# Substitutions in an antibody Fv against a universal stress protein

Target, a universal stress protein from Sphaerotilaceae: DHPMNTALIPIDGSSSSLRALAFALHALRGRPDAQIHVLNVQAPLLHPWPGKLVSPDMIDAELRSDGEKLLVQAEIMALAAGIGSVAHVSIGAAAQEITAYAAKHGCDVIVMGTRGMGAVANLVVGSVAQRVVHLATVPVTLVK

Starting Fv, numbered sequentially along each chain: VH: EVQLVESGGGLVQPGGSLRLSCAASEFTFDYYRMSWVRQAPGKGLEWVSVIIGDKFIAYADSVKGRFTISRDNSKNTLYLQMNSLRAEDTGVYYCARHSLNALKYWGQGTLVTVSS VL: DIQMTQSPSSLSASVGDRVTITCQASQDIKKAVNWYQQKPGKAPKLLIFDSSSLHTGVPSRFSASGSGTDFTFTISSLQPEDIATYYCHQHFRVQETFGQGTRLEIK

This is the structural model for those sequences.
């Protein structure tokens, strides 16, 4: 019974994802063994060459570097809050990677924004968030 | 490939000052977490300071108020300004770049000797 | 600060031996431990991150495990090139700390 000790916060660079992180950090402050996991999920790149030929390993490295850059602000926020953090980049389908990560690493809760970087419509809850709610085996907190 | 090259070490008197530089190649600094880690002769590793972006900075208690970490992203260079140096600051100073949760890339170090 | 107490401080072993090094944290740090190898005169090199994850290109004879306060690093079959000092390192708090190191020598 862990009401919220280890939280997973998917980060995609959107303000919504950073607000979800801020919520989680506030909820966990002052707990000496609290930890957050910040996860960026990169979509697989299926182009053969964006102006030159590159190997699959080079594409993988580029995606991981891009994901790493998106996690910098999240890491700064966690450090400023004094909360231990673990950062990770996955390549795959966002909802599947998010829920698989939570299960594999024993996260107690997923805290995520209602919308991501691709939120161009007036949707109340984005497609990734909806799918995470359906797939997750741990509580999911959606933050507006 | 990522390369980090430290410079600016040398012999200095107690109470003196020294500025270390770390030049990076093959990547732009802008987004990465960078640290200084030192090692006294024959001793273990000691984390000294970290900078993330231009905004977050932290120091080990042993150097707070005396050392200042900074970066110049246009030159891909990390700095450590060391003031009020003490004998216990003697050691090899490494520049390191984090990759996510770990100190993945390390320079070869520059020796600082504080001796009268 | 979180103290990382590493044991032993030094050891000698024969090629082919299983080598075990331990590290104890002064508080629960979950899996926020990395392991580094430092050969004489060289900079440290990352071997294992987040308690048990092997860094790319590191031989499979290296492994580690642990969670909470007790962490173990193992070389399953010691090789001559493994002569080095090994450090555990916690990243649970911004005030990162290293163990004092374990100097490994070949008999």
């Amino acid at each position: 019974d862990h009401p919220m000790n280890t939280a997973l916060i998917p980060i995609d660079g959107s303000s919504s994802s950073l607000r979800a992180l801020a919520f989680a950090l506030h909820a966990l402050r002052g707990r000496p063994d609290a930890q957050i996991h910040v996860l960026n999920v990169q979509a697989p790149l299926l182009h053969p060459w964006p102006g030159k030929l590159v190997s699959p390993d080079m594409i993988d490295a580029e995606l991981r570097s891009d994901g790493e850059k998106l996690l910098v602000q999240a890491e700064i926020m966690a450090l400023a809050a004094g909360i231990g953090s673990v950062a990770h980049v996955s390549i795959g389908a966002a909802a599947q990677e998010i829920t698989a990560y939570a299960a594999k690493h024993g996260c107690d809760v997923i805290v995520m924004g209602t919308r991501g970087m691709g939120a161009v419509a007036n949707l109340v809850v984005g497609s990734v968030a909806q799918r995470v709610v359906h797939l997750a085996t741990v509580p999911v907190t959606l933050v507006k | 490939e990522v390369q980090l090259v430290e410079s600016g070490g040398g012999l200095v008197q107690p109470g003196g000052s020294l500025r270390l530089s770390c030049a990076a190649s093959e990547f732009t600094f802008d987004y990465y977490r960078m640290s200084w880690v030192r090692q006294a002769p024959g001793k273990g590793l000691e984390w000294v300071s970290v900078i993330i972006g231009d905004k977050f900075i932290a120091y080990a208690d042993s150097v707070k108020g005396r050392f200042t970490i900074s970066r110049d992203n246009s030159k891909n260079t990390l700095y450590l300004q060391m003031n009020s140096l003490r004998a216990e600051d003697t050691g090899v100073y490494y520049c390191a770049r984090h990759s996510l949760n770990a100190l993945k890339y390390w320079g070869q170090g520059t020796l600082v000797t504080v001796s009268s | 600060d979180i103290q990382m107490t590493q044991s032993p401080s030094s050891l000698s072993a024969s090629v082919g031996d299983r080598v075990t090094i331990t590290c104890q944290a002064s508080q629960d740090i979950k899996k926020a431990v990395n392991w580094y190898q430092q050969k004489p005169g060289k900079a440290p090199k990352l071997l294992i991150f987040d308690s048990s994850s092997l860094h790319t290109g590191v031989p499979s004879r290296f492994s580690a495990s642990g969670s909470g306060t007790d962490f173990t690093f193992t070389i399953s079959s010691l090789q001559p090139e493994d002569i080095a000092t090994y450090y555990c390192h916690q990243h649970f708090r911004v005030q990162e700390t290293f163990g004092q190191g374990t100097r490994l020598e070949i008999k």

All structures and binding outcomes here are computational predictions, and none has been measured.

## Variant 1

True or false: VH Y31->R with F56->Y is predicted to bind less tightly than the starting design.

True. VH F56 rests against target I76 and L79, whereas tyrosine keeps only L79, perhaps because its hydroxyl suits this nonpolar patch poorly. VH position 31 stays peripheral, and a new salt bridge from VH R97 to target E68 does not compensate.

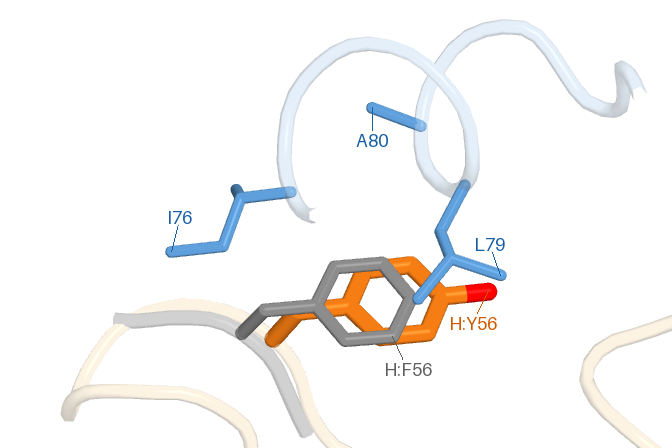
VH F56->Y beside target I76, L79 and A80, with the old side chain gray, the new orange and target residues blue. Dashes in these pictures mark polar contacts in a single prediction; some don't hold up in repeat predictions, and the text doesn't count them.

## Variant 2

Imagine the running best with VH Y31->W, S99->D and L100->M, plus VL D50->Q. How would affinity compare?

Predicted affinity is far lower, with no reliable pose. VH S99 and the L100 backbone originally hydrogen-bond to target E68. Aspartate may repel that glutamate, though its effect is not isolated.

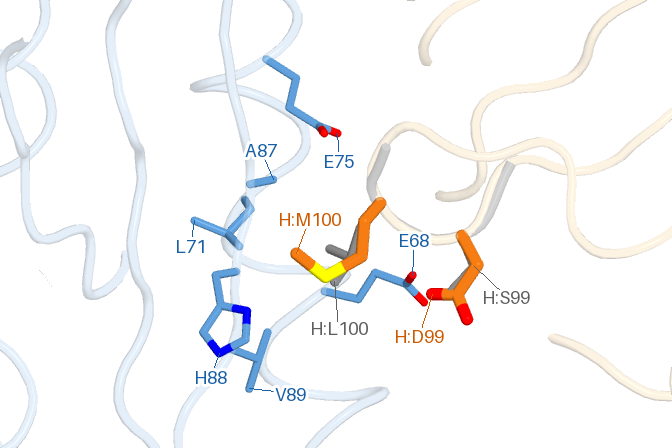
VH L100->M and S99->D, overlaid on the earlier pose, near target E68, A87 and H88.

## Variant 3

Are VH I52->P and N101->E, plus VL R93->A, positive, negative or null for affinity?

Strongly negative, the prediction suggests, and the Fv's placement becomes uncertain. At stake are VH I52's packing against target I76 and hydrogen bonds from VH N101 and VL R93 to the target backbone. Proline could also distort its loop.

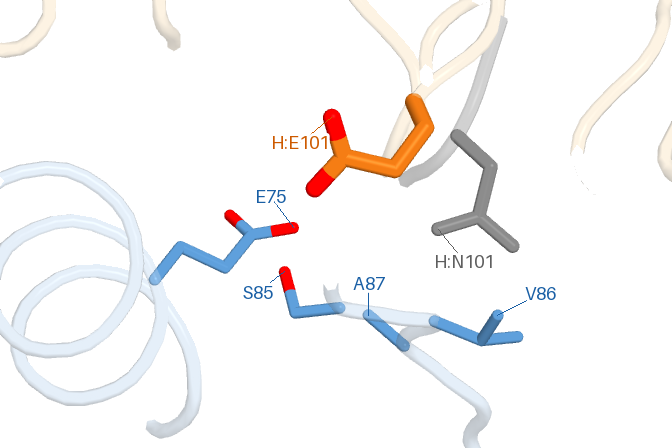
VH N101->E, overlaid on the earlier pose, near target E75, V86 and A87.

## Variant 4

Do VH Y31->Q and Y32->I, plus VL Q27->L and F92->L, bring stronger binding?

No, predicted binding weakens. Isoleucine cannot make VH Y32's hydrogen bond to target S65, and VL K30 loses its bond to the target D33 backbone. These losses apparently outweigh new contacts, including VH Q31 with target V72 and VL L92 with target G84 and S85.

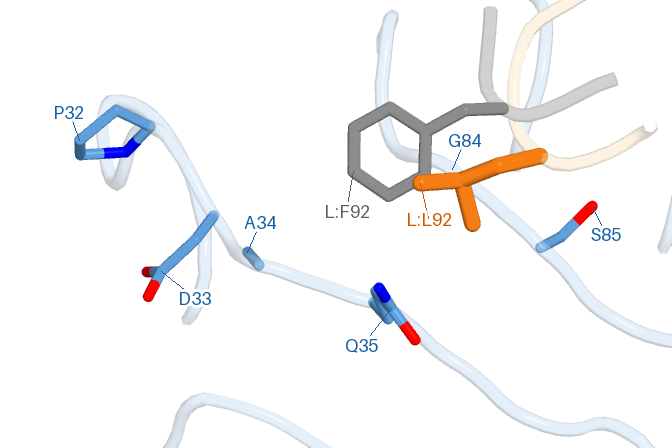
VL F92->L near target Q35, G84 and S85.

## Variant 5

True or false: VH D54->G with VL A32->N binds less tightly than the running best.

False; it is predicted to bind more tightly and becomes the running best. VL A32 only grazes target Q35, while asparagine's amide hydrogen-bonds to both Q35 and the target S85 backbone. That probably explains the gain, since VH position 54 has no steady contact either way.

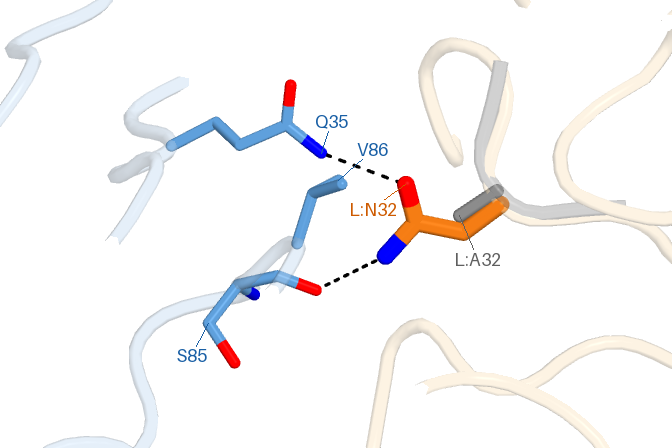
VL A32->N near target Q35, S85 and V86.

## Variant 6

Imagine adding VH R33->F and S99->R, plus VL K30->I and R93->K. What happens to affinity?

Computed affinity falls sharply, and no dependable pose emerges. Isoleucine cannot reproduce VL K30's hydrogen bond to the target D33 backbone. The other replaced residues make only marginal contacts, so the size of the drop remains unexplained.

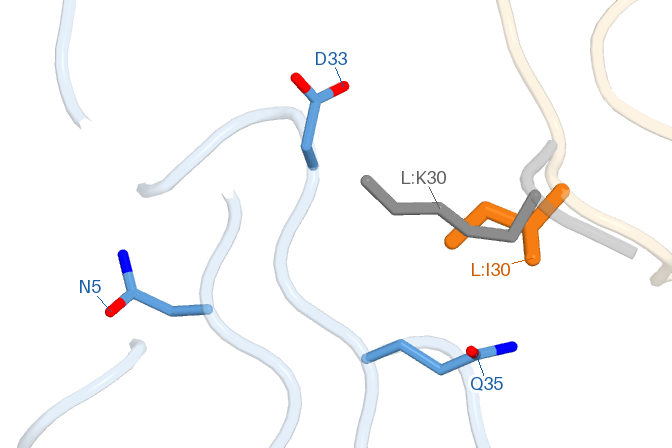
VL K30->I near target N5, D33 and Q35.

## Variant 7

How do VH Y32->H and VL K30->L rate for affinity: positive, negative or null?

Negative, by prediction. Histidine loses VH Y32's contacts with target S65 and E68. VL L30 still lies against target Q35 but lacks lysine's bond to the target D33 backbone, and VL N32 releases target S85. Long side chains with polar tips seem useful at both sites.

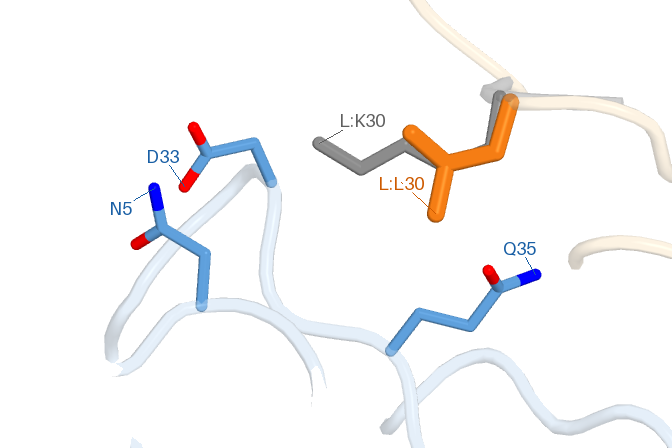
VL K30->L near target N5, D33 and Q35.

## Variant 8

Do VH Y31->G and F56->I, plus VL R93->F and V94->T, strengthen binding?

No, modelled binding weakens greatly, leaving the pose unresolved. In the running best, VH Y31 meets target K69, while VH F56 and VL V94 share target L79. Removing a ring and placing polar threonine beside leucine may both cost packing.

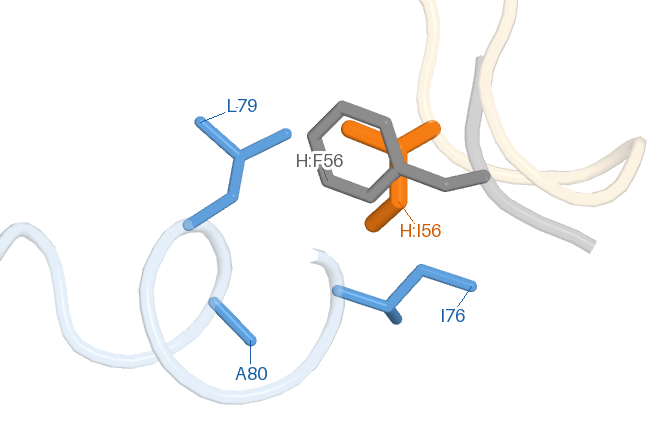
VH F56->I near target I76, L79 and A80.

## Variant 9

True or false: VH Y32->R, I52->V and H98->Y, plus VL H91->Y, loosen binding.

False; predicted binding tightens, and all four substitutions carry forward. VH R32 hydrogen-bonds to target S65 and forms a salt bridge with target E68, despite the like charge of target K69 nearby. That lysine now pairs with VH D30. VH V52 retains target I76 and the new tyrosines make little contact, so charge pairing plausibly offsets bonds lost elsewhere.

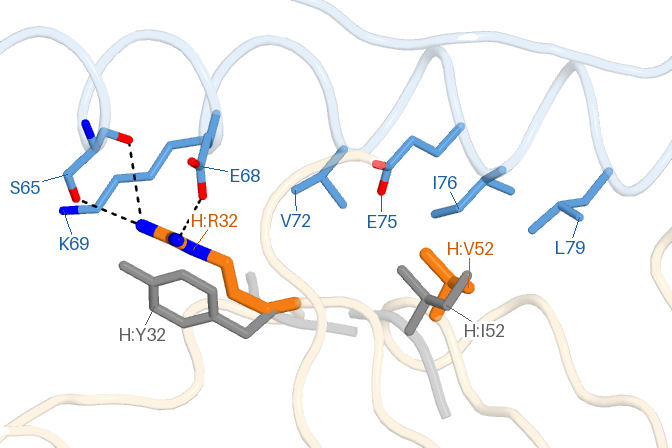
VH Y32->R and I52->V near target S65, E68, K69 and I76.

## Variant 10

Imagine a version differing only by VH D30->E, R32->G, V52->F and L100->E. How would its affinity compare?

It is expected to be much lower, with no trustworthy pose. Glycine removes the arginine's polar contacts. Glutamate brings negative charge where VH L100 lies against target E68, A87 and H88, and phenylalanine may crowd target I76.

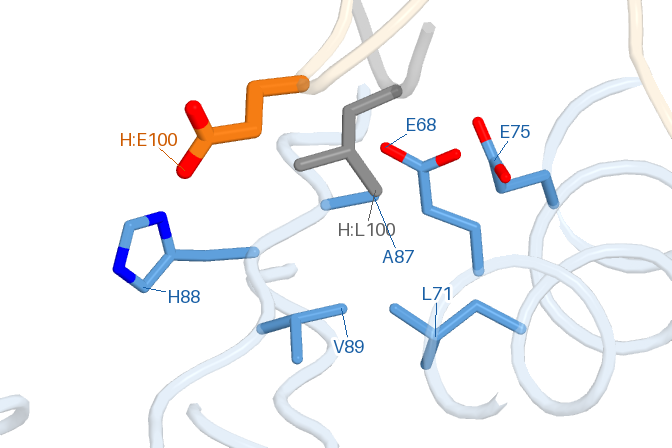
VH L100->E near target E68, A87 and H88.

## Variant 11

Are VH F56->V and I57->S, plus VL E96->Q, positive, negative or null for affinity?

Positive in the prediction, making this the running best. The smaller VH V56 still covers target L79 and A80, while the other substituted residues hardly engage. Elsewhere, VH V52 gains target E75, and VL Q27 and K30 hydrogen-bond to target D33 and T6 respectively, although VH D30 loses its salt bridge. The benefit may come from the interface resettling.

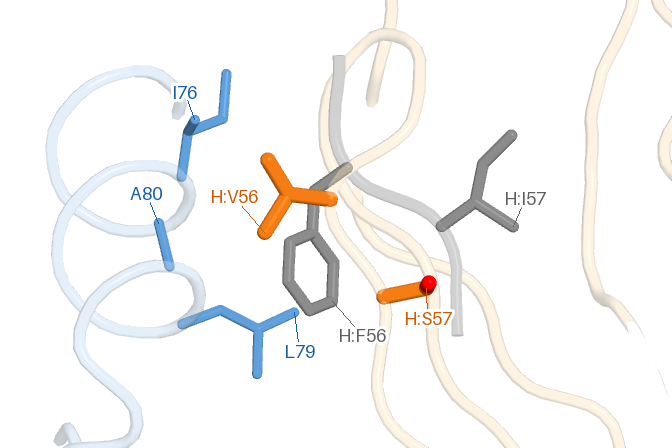
VH F56->V and I57->S near target I76, L79 and A80.

## Variant 12

Does VH N101->H with VL F92->K bring stronger binding?

No, computed binding weakens. VH H101 keeps the hydrogen bond to the target A87 backbone but stops packing against that residue. VL K92 holds target Q35 but loses target D33, which VL Q27 also releases. Close fit appears to matter alongside hydrogen bonding.

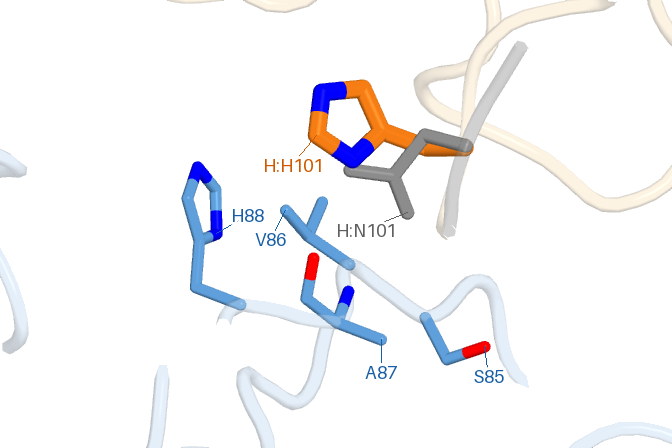
VH N101->H near target V86 and A87.

## Variant 13

True or false: VH V56->Y and A58->D, plus VL R93->H and V94->L, loosen binding.

True, and the predicted loss is large. Histidine gives up VL R93's salt bridge with target D33, VL L94 loses target G82, and the VL Q27 and K30 hydrogen bonds disappear. VH Y56 adds target I76, but its bulk may shift the Fv; VH D58 finds no steady partner.

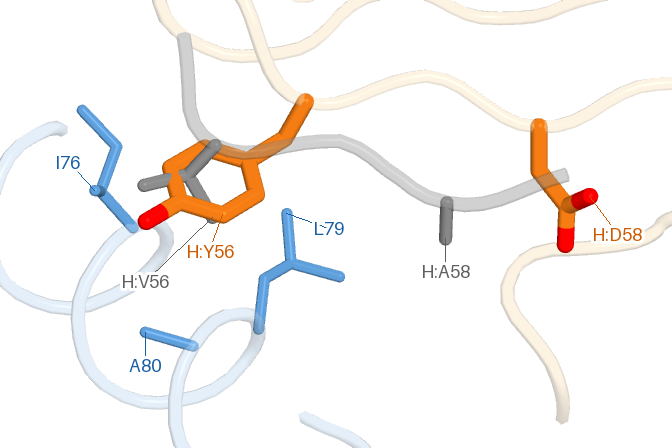
VH V56->Y and A58->D near target I76, L79 and A80.

## Variant 14

Imagine the running best with VH N101->F and VL N32->W. Where would affinity stand?

Far lower, by prediction, and without a credible pose. VH N101 hydrogen-bonds to the target A87 backbone, and VL N32 to target Q35. Large aromatic rings probably sacrifice those bonds and crowd the target's strands.

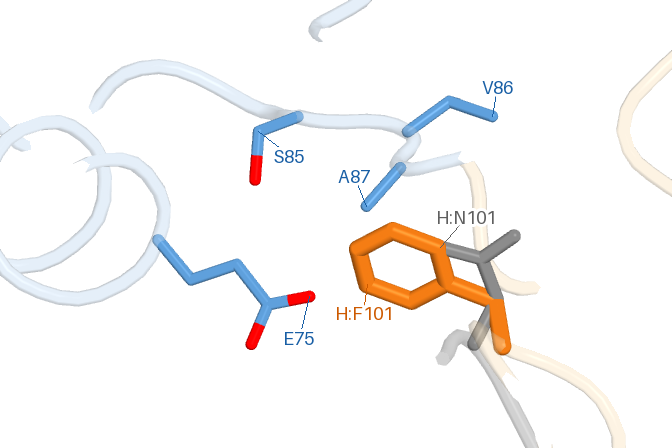
VH N101->F near target S85, V86 and A87.

## Variant 15

How do VH S99->R and VL F92->Y rate: positive, negative or null?

Null for predicted affinity, so the running best stays. VH R99 trades a hydrogen bond with target E68 for a salt bridge. VL Y92 bonds to the target D33 backbone, while VL K30 loses target T6. These exchanges may cancel, and they suggest that VH R99 alone does not explain variant 6.

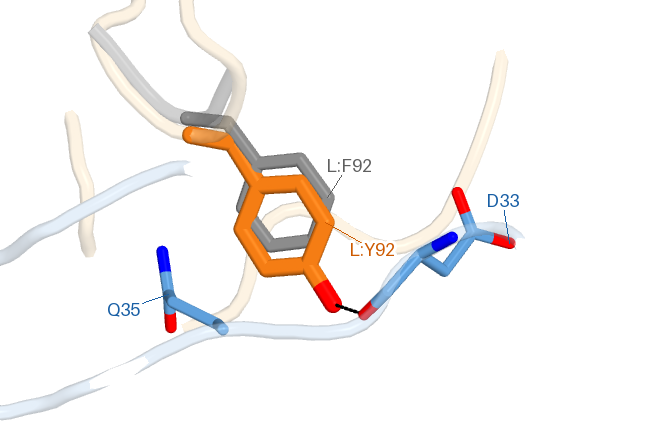
VL F92->Y near target D33 and Q35.

## Variant 16

Do VH R32->K and S57->K strengthen binding?

No; modelled binding roughly matches the running best, and neither is kept. VH K32 loses the salt bridge with target E68, while VH K57, like serine, merely brushes target L79. The contacts do not explain the tie, though that bridge may be dispensable.

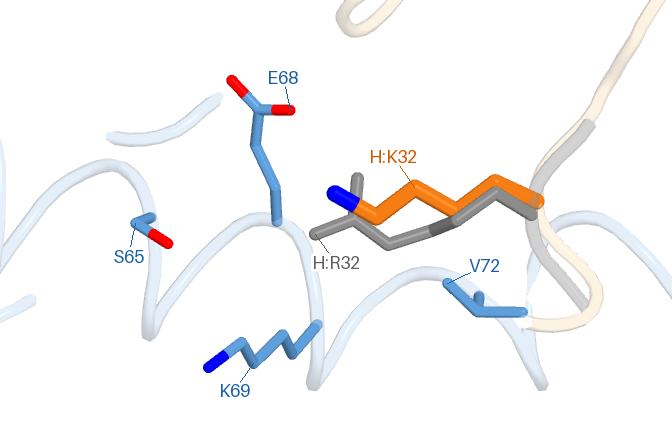
VH R32->K near target S65, E68, K69 and V72.

## Variant 17

True or false: VH V56->A and L100->I, plus VL Q27->I and F92->L, loosen binding.

True; predicted binding is much weaker. VH A56 touches target I76 instead of L79 and A80, and VH I100 exchanges target E68 for H88. Both VL positions lose target D33. Staying nonpolar seems insufficient when size and branching change.

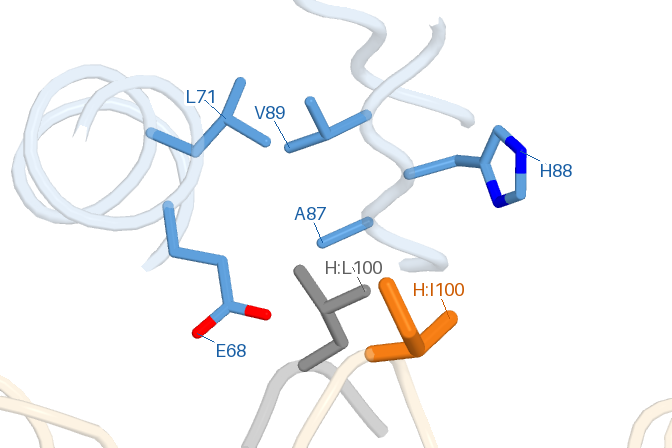
VH L100->I near target E68, A87 and H88.

## What the predictions favor

Variant 11 is the overall best, predicted to bind far better than the start. It carries VH Y32->R, I52->V, D54->G, F56->V, I57->S and H98->Y, with VL A32->N, H91->Y and E96->Q.

Its sequence: VH: EVQLVESGGGLVQPGGSLRLSCAASEFTFDYRRMSWVRQAPGKGLEWVSVIVGGKVSAYADSVKGRFTISRDNSKNTLYLQMNSLRAEDTGVYYCARYSLNALKYWGQGTLVTVSS VL: DIQMTQSPSSLSASVGDRVTITCQASQDIKKNVNWYQQKPGKAPKLLIFDSSSLHTGVPSRFSASGSGTDFTFTISSLQPEDIATYYCHQYFRVQQTFGQGTRLEIK

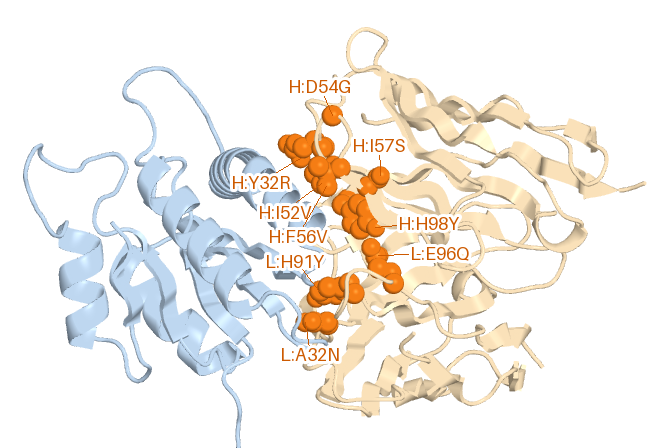
The final complex, with the target pale blue, the binder pale orange and substituted side chains as orange spheres.

Along the target's helix, the predictions favor valines at VH 50, 52 and 56 and VL 94 around target L79. They also favor basic or hydrogen-bonding side chains at VH 32 and 99 facing target E68, with VH R33 facing target E75.

Along the strands, they favor leucine at VH 100 and compact amides at VH 101 and VL 32, which bond to the target's A87 backbone and Q35. Around target D33 and T6, they favor an aromatic ring at VL 92 and polar VL Q27, K30 and R93.

They disfavor acids at VH 99 to 101, rings replacing either asparagine, tyrosine or alanine at VH 56, and nonpolar residues at VL 30. Every variant combines substitutions, so each single-position preference remains an inference.